# Tuning an antibody Fv against a Bacillales SMI1/KNR4 family protein

The target, an SMI1/KNR4 family protein from Bacillales (possibly one domain of it): MIADFRVLTEFLQGHDEARGSISEEDIQKQERRLGKPFPAALREYYKRFGRSQYITQHCNNQYEPMLLEDIFVPDSDFFTTDKAFLIFYQCEESVIYCGIRFSDLTKEDPPVYLCAWNHPDWSLENESLTNFLVSKAFIQMGWRTGCPIGLFLMRTCGGYRTIDPIGD

The starting Fv: VH: QVQLVQSGAEVKKPGASVKVSCKASGYIKTYSFMHWVRQAPGQGLEYMGWISLKSGYTNYAQKFQGRVTMTRDTSISTVYMEVRRLRSDDTAVYYCATGHNRPGVWGQGTLVTVSS VL: DIVMTQSPSSLSASVGDRVTITCRASQNINNYLHWYQHEPGKAPKLLIYAADTLQGGVTSRFSGSGSGTDFTLTISTLQPEDFATYYCLQSYDFALTFGGGTKVDIK

A model of the two together, with the target as the first chain:
């Protein structure tokens, strides 16, 4: 399944498409650092939105995908029982992580798994990386503004805030 | 691997503040925390709190809430822990330690003496 | 806060003895229990994490067991370098807490 981020592009309507850009070479540099390929959906997300102030990096977001350069593979110090995951998402408190199983990295739109400080076994979070990224982007936009999603584009960083529980 | 070097011993009067530094030499993972633990004379280990090295978010033990501030300077791989409004019972050896959800690699400790 | 109760608070043993130390949590902490060794004048040292996983570089004389509320650290054959104070630490809650410690002295 080819990644479809059109709903994010339309919702953002140019207000925060990118602050700088991420090139294919930038992604390939990280793939070499990690020794792991990025799925097509992850690659496409970072190229389009990896520098977005609203959904990937902003001043008040507590739940966001990591900066491209901060994506990592666990070592023995990491708390999870299974270390065979590419980790691309964490909360601001660094206690909840989401990742893609190594055996799924060749899929274009793989499942996403979640672990947490007190839940070290990986649980299925979303069967589709695209759906995961889209849903988290909408939660972040709603959390950031404290308003219905339809009003998000009328707001900027820092005006309204609610604390949402971790969900799908 | 990583080594943690803490600032030297300090002597303070009650009511003052102390700021202990913890500098990492070597590679520190972006997902790591810096934990702070102290031991007063004749007492056990007491957990103080942690700071996320990636985000700078902190969690302090309830006993220290409002008196302790942890900060980081990623440009020099250094974390700071400050205790304000010192009391004589804050006399302790203060340790930093890096790791994810538990202290792993420890600094050498910093003795802080609070005497009137 | 989760209260960690260690037992015994101290013990005396001889080189070669098998030593067991227990730690009880005031609530279920799954396997988020870690064991530390602390010698006077040195920094604490991680021995066991996640209840039963031996830290790299730690001698296999140390082992851990338990889950939920009751945990045990075992030293199979006590050596001279093992005379120290041992602490459990829970990381289930973000407010991590140590047990009171168990001092292991030479008999």
């Amino acid at each position: 399944m080819i990644a479809d981020f059109r709903v994010l592009t339309e919702f953002l309507q140019g207000h925060d498409e990118a602050r700088g850009s991420i090139s294919e070479e930038d992604i390939q540099k990280q793939e070499r650092r990690l020794g792991k390929p990025f799925p097509a959906a992850l690659r496409e997300y970072y190229k389009r939105f990896g520098r977005s102030q609203y959904i990937t990096q902003h001043c008040n977001n507590q739940y966001e995908p990591m900066l491209l350069e901060d994506i990592f593979v666990p070592d023995s110090d990491f708390f999870t029982t299974d270390k065979a995951f590419l980790i691309f998402y964490q909360c601001e408190e660094s206690v909840i992580y989401c990742g893609i199983r190594f055996s799924d990295l060749t899929k274009e739109d793989p499942p996403v798994y979640l672990c947490a400080w007190n839940h070290p076994d990986w649980s299925l979070e979303n069967e589709s990386l695209t759906n995961f990224l889209v849903s988290k982007a909408f939660i972040q936009m709603g959390w950031r503004t404290g308003c219905p999603i339809g009003l998000f584009l009328m707001r900027t960083c820092g005006g309204y805030r609610t604390i949402d529980p971790i969900g799908d | 691997q990583v080594q943690l070097v803490q600032s030297g011993a300090e002597v303070k009067k009650p009511g003052a503040s102390v700021k202990v530094s913890c500098k990492a030499s070597g590679y520190i993972k972006t997902y790591s925390f810096m934990h702070w633990v102290r031991q007063a004379p004749g007492q056990g280990l007491e957990y103080m709190g942690w700071i996320s090295l990636k985000s700078g978010y902190t969690n302090y033990a309830q006993k220290f809430q409002g008196r302790v501030t942890m900060t980081r300077d990623t440009s020099i791989s250094t974390v700071y822990m400050e205790v304000r409004r010192l009391r004589s019972d804050d006399t302790a050896v203060y340790y930093c330690a890096t790791g994810h959800n538990r202290p792993g690699v420890w600094g050498q400790g910093t003795l802080v003496t609070v005497s009137s | 806060d989760i209260v960690m109760t260690q037992s015994p608070s101290s013990l005396s043993a001889s080189v070669g003895d098998r030593v067991t130390i227990t730690c009880r949590a005031s609530q279920n902490i799954n396997n988020y229990l870690h064991w530390y060794q602390h010698e006077p004048g040195k920094a604490p040292k991680l021995l066991i994490y996640a209840a039963d996983t031996l830290q790299g570089g730690v001698t296999s004389r140390f082992s851990g067991s338990g889950s939920g509320t009751d945990f045990t650290l075992t030293i199979s054959t006590l050596q001279p370098e093992d005379f120290a104070t041992y602490y459990c630490l829970q990381s289930y809650d973000f407010a991590l807490t140590f047990g009171g410690g168990t001092k292991v002295d030479i008999k």

The site combined target strand residues, including Val95 and Tyr97, with loops bearing aromatic residues (Phe72, Phe78, Phe79, Trp117) and acidic ones (Asp75, Asp77, Glu92, Glu93). Initially, the heavy chain covered most of this surface, the light chain met Trp117 through Pro120, and both packed against Trp117.

All structures and binding effects here came from computation, not measurement. Numbering is sequential along each chain, and antibody residues are labelled heavy-chain or light-chain; the rest are the target's. Each variant was built on and compared with the reference, the best design up to that point.

## 1. Heavy-chain 102; light-chain 92, 94 and 96

Carrying heavy-chain Arg102→Leu and light-chain Tyr92→Phe, Phe94→Thr and Leu96→Phe, the binder was predicted to be greatly impaired. The original CDR-H3 arginine had hydrogen-bonded to the Asp77 backbone, while the CDR-L3 residues had packed against Val95, Trp117 and Asn118. Leucine cannot make that side-chain bond and threonine offers little nonpolar surface, but no reliable pose emerged to test either explanation.

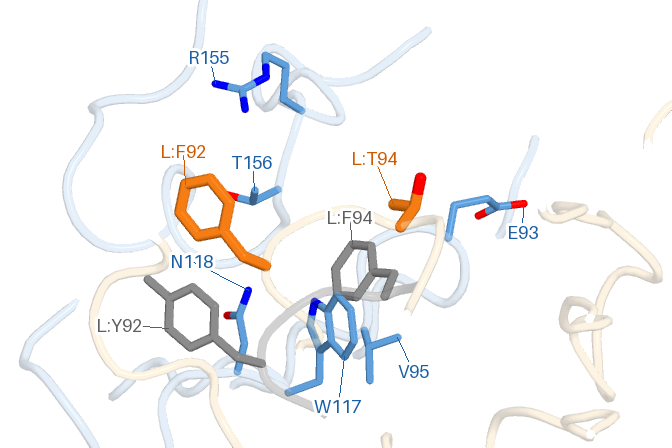
Light-chain Phe94→Thr and Tyr92→Phe near Val95, Trp117 and Asn118, with old side chains gray, new ones orange and target residues blue. The close-ups each come from a single predicted structure, whose polar contacts are dashed; the discussion ignores those that don't recur across predictions.

## 2. Heavy-chain 50; light-chain 96

With heavy-chain Trp50→Tyr and light-chain Leu96→Tyr, predicted binding stayed about the same. The CDR-H2 tryptophan had rested on Val95 and Trp117; its smaller replacement only grazed Glu93. Light-chain Tyr96 still met Trp117, but light-chain Phe94 lost its packing. New CDR-H1 contacts, including a salt bridge from heavy-chain Lys29 to Asp77, may have compensated. The reference was kept.

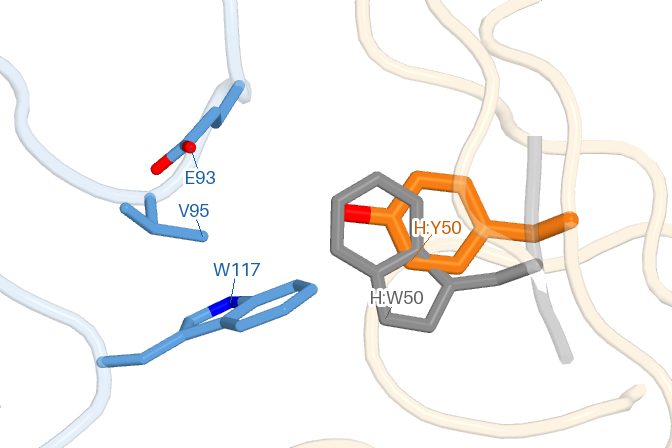
Heavy-chain Trp50→Tyr with Glu93, Val95 and Trp117.

## 3. Heavy-chain 57; light-chain 49

The heavy-chain Tyr57→Glu, light-chain Tyr49→Thr variant reduced predicted binding. The CDR-H2 tyrosine had packed against Glu93, whereas the light-chain framework tyrosine had merely brushed Ser76. Placing a carboxylate beside Glu93 plausibly caused repulsion, although the variant could not be positioned with confidence.

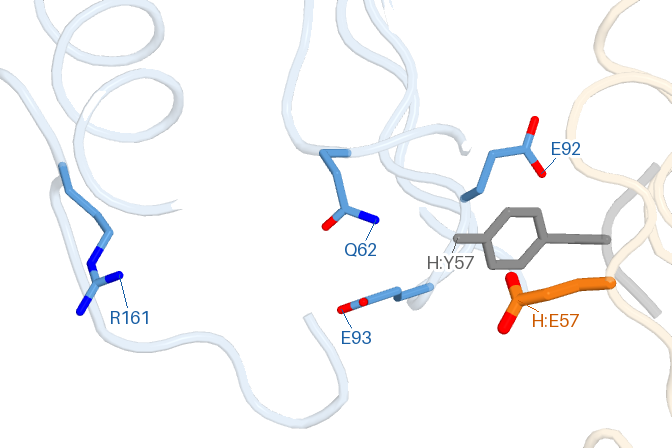
Heavy-chain Tyr57→Glu with Gln62, Glu92, Glu93 and Arg161.

## 4. Heavy-chain 99 and 101; light-chain 91 and 94

Heavy-chain Gly99→Arg and Asn101→Ser, applied with light-chain Ser91→Tyr and Phe94→Leu, yielded a looser predicted binder. The CDR-H3 asparagine had packed on Phe79 and Trp117, and both CDR-L3 residues had engaged Trp117. Shrinking two contacting side chains while enlarging two small ones may have spoiled the fit, but the new contacts remained uncertain.

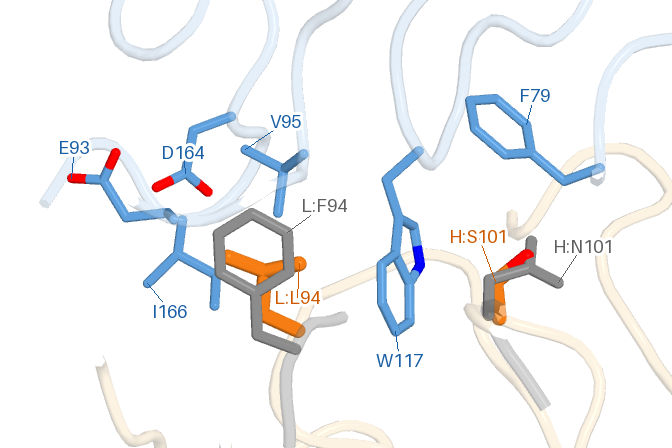
Light-chain Phe94→Leu and heavy-chain Asn101→Ser near Phe79, Val95 and Trp117.

## 5. Light-chain 32

Light-chain Tyr32→Thr gave a better binder in the prediction. This CDR-L1 tyrosine had packed on Trp117, Asn118 and Pro120 and hydrogen-bonded to the backbone of Trp117 through His119. Threonine retained only the Asn118 packing.

However, the pose shifted. Heavy-chain His100 and Asn101 gained hydrogen bonds to the Ser94 and Trp117 backbones, respectively, and light-chain Asn31 reached Pro120, while some contacts with Asp75, Asp77 and Phe78 disappeared. Removing the ring perhaps let the whole Fv settle more favorably. This became the reference.

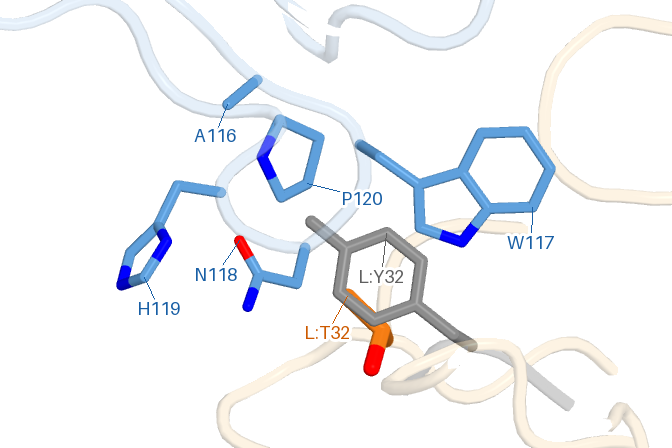
Light-chain Tyr32→Thr beside target residues Ala116 through Pro120.

## 6. Heavy-chain 33 and 105; light-chain 92 and 96

Heavy-chain Phe33→Leu and Val105→Arg with light-chain Tyr92→Gln and Leu96→Tyr rendered the binder far less potent in predicted binding. The replaced phenylalanine had packed on Ser94 and Trp117, and the replaced tyrosine on Asn118; the other two had made only marginal contact. Losing both rings was a possible cause, though no dependable complex was obtained.

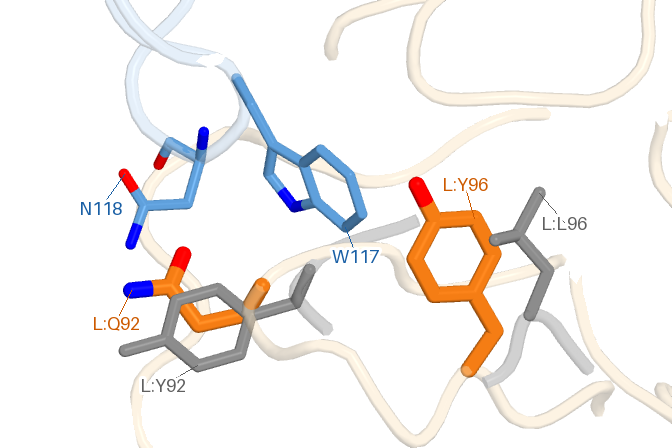
Light-chain Tyr92→Gln and Leu96→Tyr with Trp117 and Asn118.

## 7. Heavy-chain 33

Carrying heavy-chain Phe33→Tyr, the binder was impaired in modelled binding. The CDR-H1 ring stayed on Trp117 but left Ser94, and heavy-chain His100 lost its bond to the Ser94 backbone. Gains at Phe78 and Pro120 apparently fell short of compensating. The added hydroxyl probably fitted poorly here.

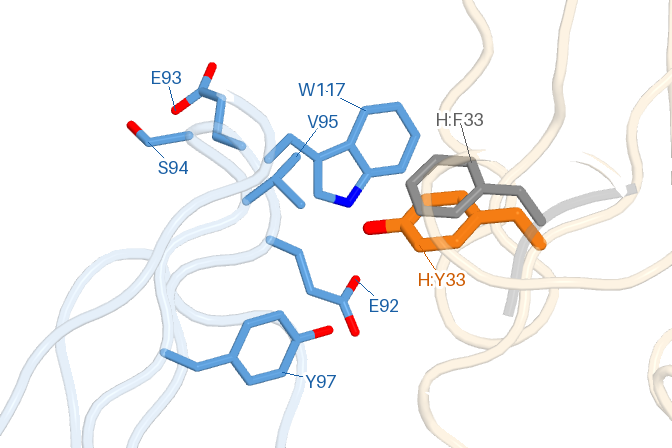
Heavy-chain Phe33→Tyr with Ser94, Val95, Tyr97 and Trp117.

## 8. Light-chain 91 and 93

With light-chain Ser91→Glu and Asp93→Met, computed binding deteriorated sharply, leaving no trustworthy pose. The serine had bonded to Trp117 through its own backbone, and the aspartate had lain at the edge of contact. Glutamate could in principle keep that bond, so its bulk or charge, or the methionine, may have been responsible.

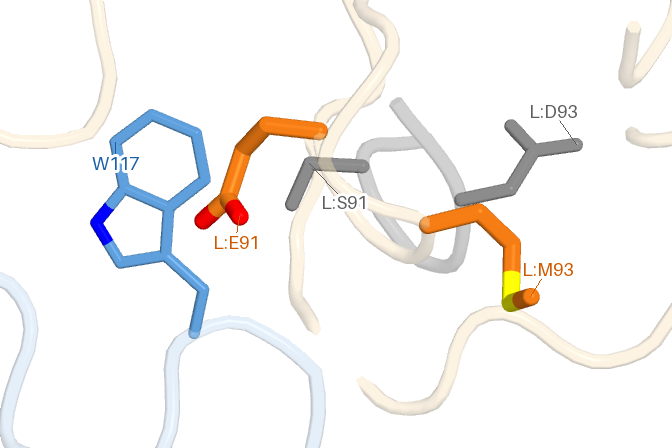
Light-chain Ser91→Glu and Asp93→Met beside Trp117.

## 9. Heavy-chain 31; light-chain 53

The heavy-chain Tyr31→Trp, light-chain Thr53→Lys variant improved predicted binding. In CDR-H1, tryptophan kept tyrosine's packing on Phe72 and Phe78 and added Asp77 and Tyr97, suggesting that the broader ring suited this aromatic patch. In CDR-L2, the longer lysine packed against Thr81, which threonine had scarcely reached. Heavy-chain Ser55 also gained a hydrogen bond to Glu93. Both substitutions entered the reference, their separate contributions unresolved.

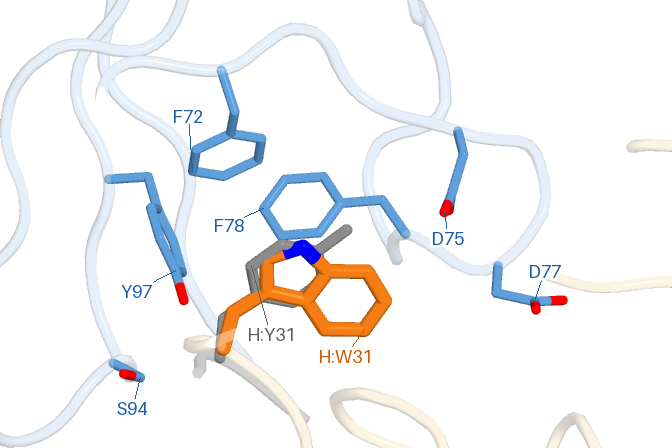
Heavy-chain Tyr31→Trp with Phe72, Asp77, Phe78 and Tyr97.

## 10. Heavy-chain 100; light-chain 91

Heavy-chain His100→Phe, applied with light-chain Ser91→Arg, yielded a much looser predicted binder. The histidine had packed among Phe79, Tyr97 and Trp117 while hydrogen-bonding to the Ser94 backbone, a dual role that phenylalanine's ring cannot fill. Arginine may also have crowded Trp117 where serine had bonded to it. Without a credible pose, both explanations remained tentative.

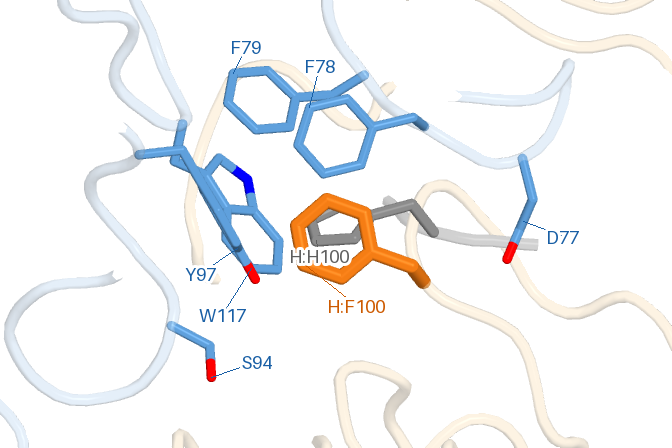
Heavy-chain His100→Phe with Phe79, Ser94, Tyr97 and Trp117.

## 11. Heavy-chain 52, 54 and 55; light-chain 52

Heavy-chain Ser52→Lys, Lys54→Arg and Ser55→Leu with light-chain Asp52→Ser gave a better predicted binder. Of these CDR-H2 residues, only the serine at 55 had made a firm contact, a hydrogen bond to Glu93. Now all three packed on Glu92, with the lysine and arginine forming salt bridges to it. Light-chain position 52 had no stable contact before or after.

Charge complementarity was the likeliest explanation, seemingly outweighing heavy-chain His100's lost contacts with Ser94 and Trp117, although no substitution was tested alone. All four were carried forward.

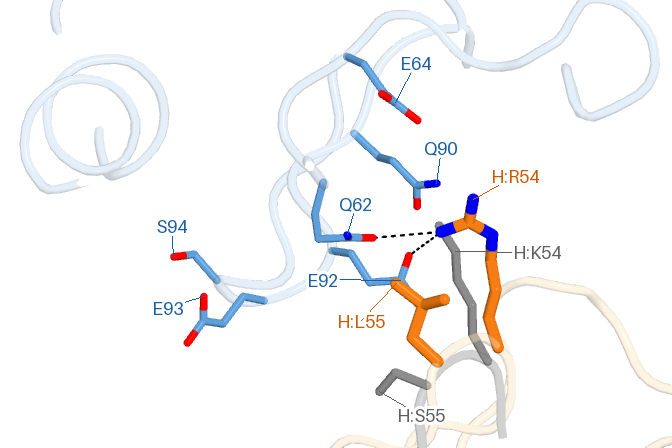
Heavy-chain Lys54→Arg and Ser55→Leu with Glu64, Gln90, Glu92 and Glu93.

## 12. Heavy-chain 33 and 101; light-chain 94 and 96

Heavy-chain Phe33→Lys and Asn101→Val with light-chain Phe94→Val and Leu96→Tyr rendered the binder far less potent in modelled binding. All four original residues had packed on Trp117, and the asparagine had also bonded to its backbone. Removing two rings and introducing a charge probably disrupted this cluster, though the variant's placement was unreliable.

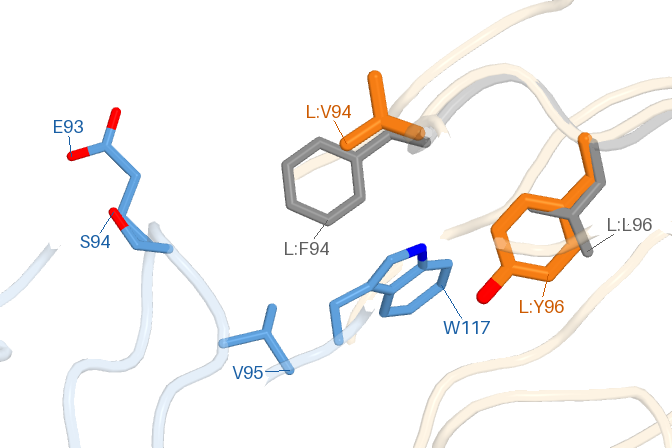
Light-chain Phe94→Val and Leu96→Tyr, laid onto the earlier design's pose, near Ser94, Val95 and Trp117.

## 13. Heavy-chain 50, 101 and 102; light-chain 31

Carrying heavy-chain Trp50→Val, Asn101→Ile and Arg102→Lys plus light-chain Asn31→Met, the binder was predicted to be severely impaired. Valine lost tryptophan's contact with Trp117. Isoleucine and methionine preserved packing but gave up the asparagines' hydrogen bonds to the Trp117 backbone and Asp121, respectively. Lysine kept the bond to the Asp77 backbone, while heavy-chain Lys52 lost its Glu92 salt bridge. Nonpolar contact apparently could not offset these losses.

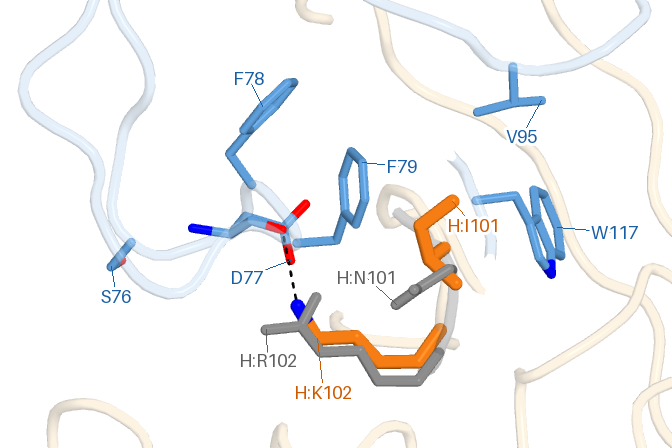
Heavy-chain Asn101→Ile and Arg102→Lys with Asp77, Phe79 and Trp117.

## 14. Light-chain 30 and 96

With light-chain Asn30→Thr and Leu96→Gln, predicted binding deteriorated. Threonine preserved the hydrogen bond to the Asn118 backbone, but glutamine only skimmed Trp117, where leucine had packed. Light-chain Gln55 also lost its bond to Asp77. The contacts pointed toward the polar glutamine at 96, without isolating it.

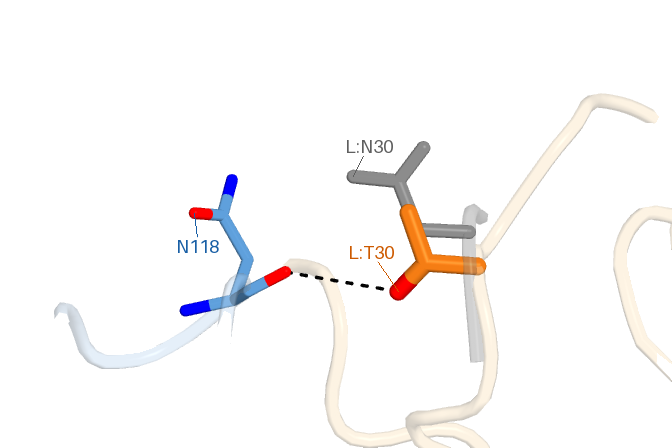
Light-chain Asn30→Thr beside Asn118.

## 15. Light-chain 49, 91, 92 and 94

The light-chain Tyr49→His, Ser91→Asn, Tyr92→Lys and Phe94→Trp variant greatly reduced computed binding. Histidine lost the hydrogen bond to Lys83, lysine gave up close packing on Asn118, and tryptophan held Ser94 and Trp117 but lost Val95. Asparagine retained the backbone bond to Trp117. Further losses at Asp77, Asn118 and Pro120 suggested that the disturbance had spread to other loops.

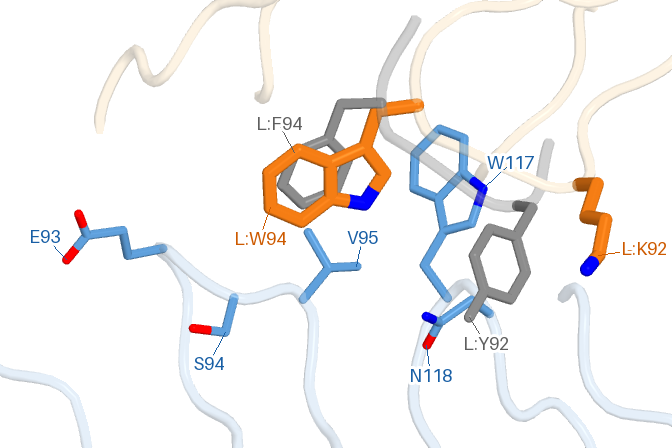
Light-chain Phe94→Trp and Tyr92→Lys with Ser94, Val95, Trp117 and Asn118.

## 16. Heavy-chain 31; light-chain 94

Heavy-chain Trp31→Tyr, applied with light-chain Phe94→Leu, yielded a looser predicted binder. Tyrosine kept Phe72 and Phe78 but lost Asp77; leucine kept Trp117 but lost Ser94 and Val95. Both smaller side chains covered less of the target, so either or both could have been responsible.

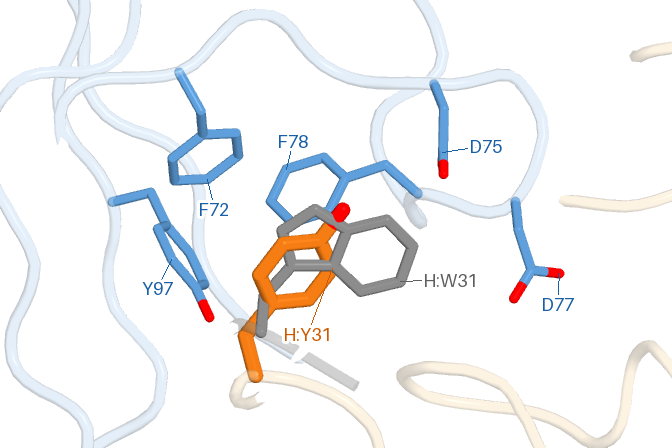
Heavy-chain Trp31→Tyr with Phe72, Asp77 and Phe78.

## What the predictions favor for this target

Variant 11 was the best overall, with a confidently modelled interface and far better predicted binding than the start. It combined heavy-chain Tyr31→Trp, Ser52→Lys, Lys54→Arg and Ser55→Leu with light-chain Tyr32→Thr, Asp52→Ser and Thr53→Lys.

Its sequence: VH: QVQLVQSGAEVKKPGASVKVSCKASGYIKTWSFMHWVRQAPGQGLEYMGWIKLRLGYTNYAQKFQGRVTMTRDTSISTVYMEVRRLRSDDTAVYYCATGHNRPGVWGQGTLVTVSS VL: DIVMTQSPSSLSASVGDRVTITCRASQNINNTLHWYQHEPGKAPKLLIYAASKLQGGVTSRFSGSGSGTDFTLTISTLQPEDFATYYCLQSYDFALTFGGGTKVDIK

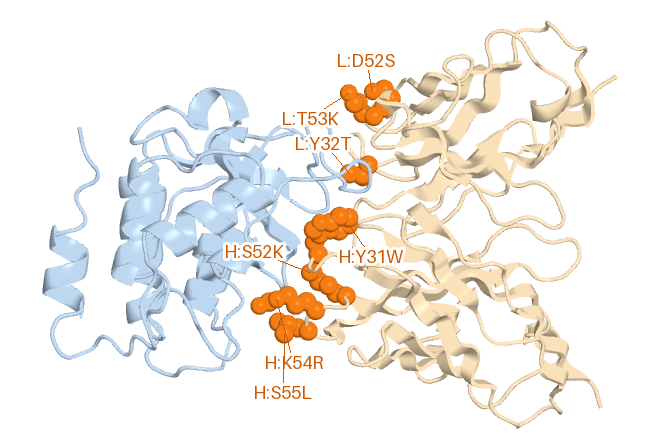
The final complex, with the target pale blue, the binder pale orange and side chains differing from the start as orange spheres.

The predictions favored surrounding Trp117 with nonpolar side chains: heavy-chain Phe33 and Trp50, and light-chain Phe94 and Leu96. They also favored a broad ring at heavy-chain 31 against Phe72 and Phe78, basic residues at heavy-chain 52 and 54 facing Glu92, and the compact light-chain Thr32 beside Asn118.

Polar side chains able to both pack and hydrogen-bond seemed to suit heavy-chain 100 and 101 and light-chain 31, while heavy-chain Arg102 held the Asp77 backbone and light-chain Tyr92 covered Asn118.

The models argued against tyrosine at heavy-chain 33. More tentatively, since these came in combinations, they disfavored an acid near Glu93, enlarging light-chain Ser91, replacing the hydrogen-bonding residues with hydrophobic ones, and putting small or charged side chains into the nonpolar cluster around Trp117.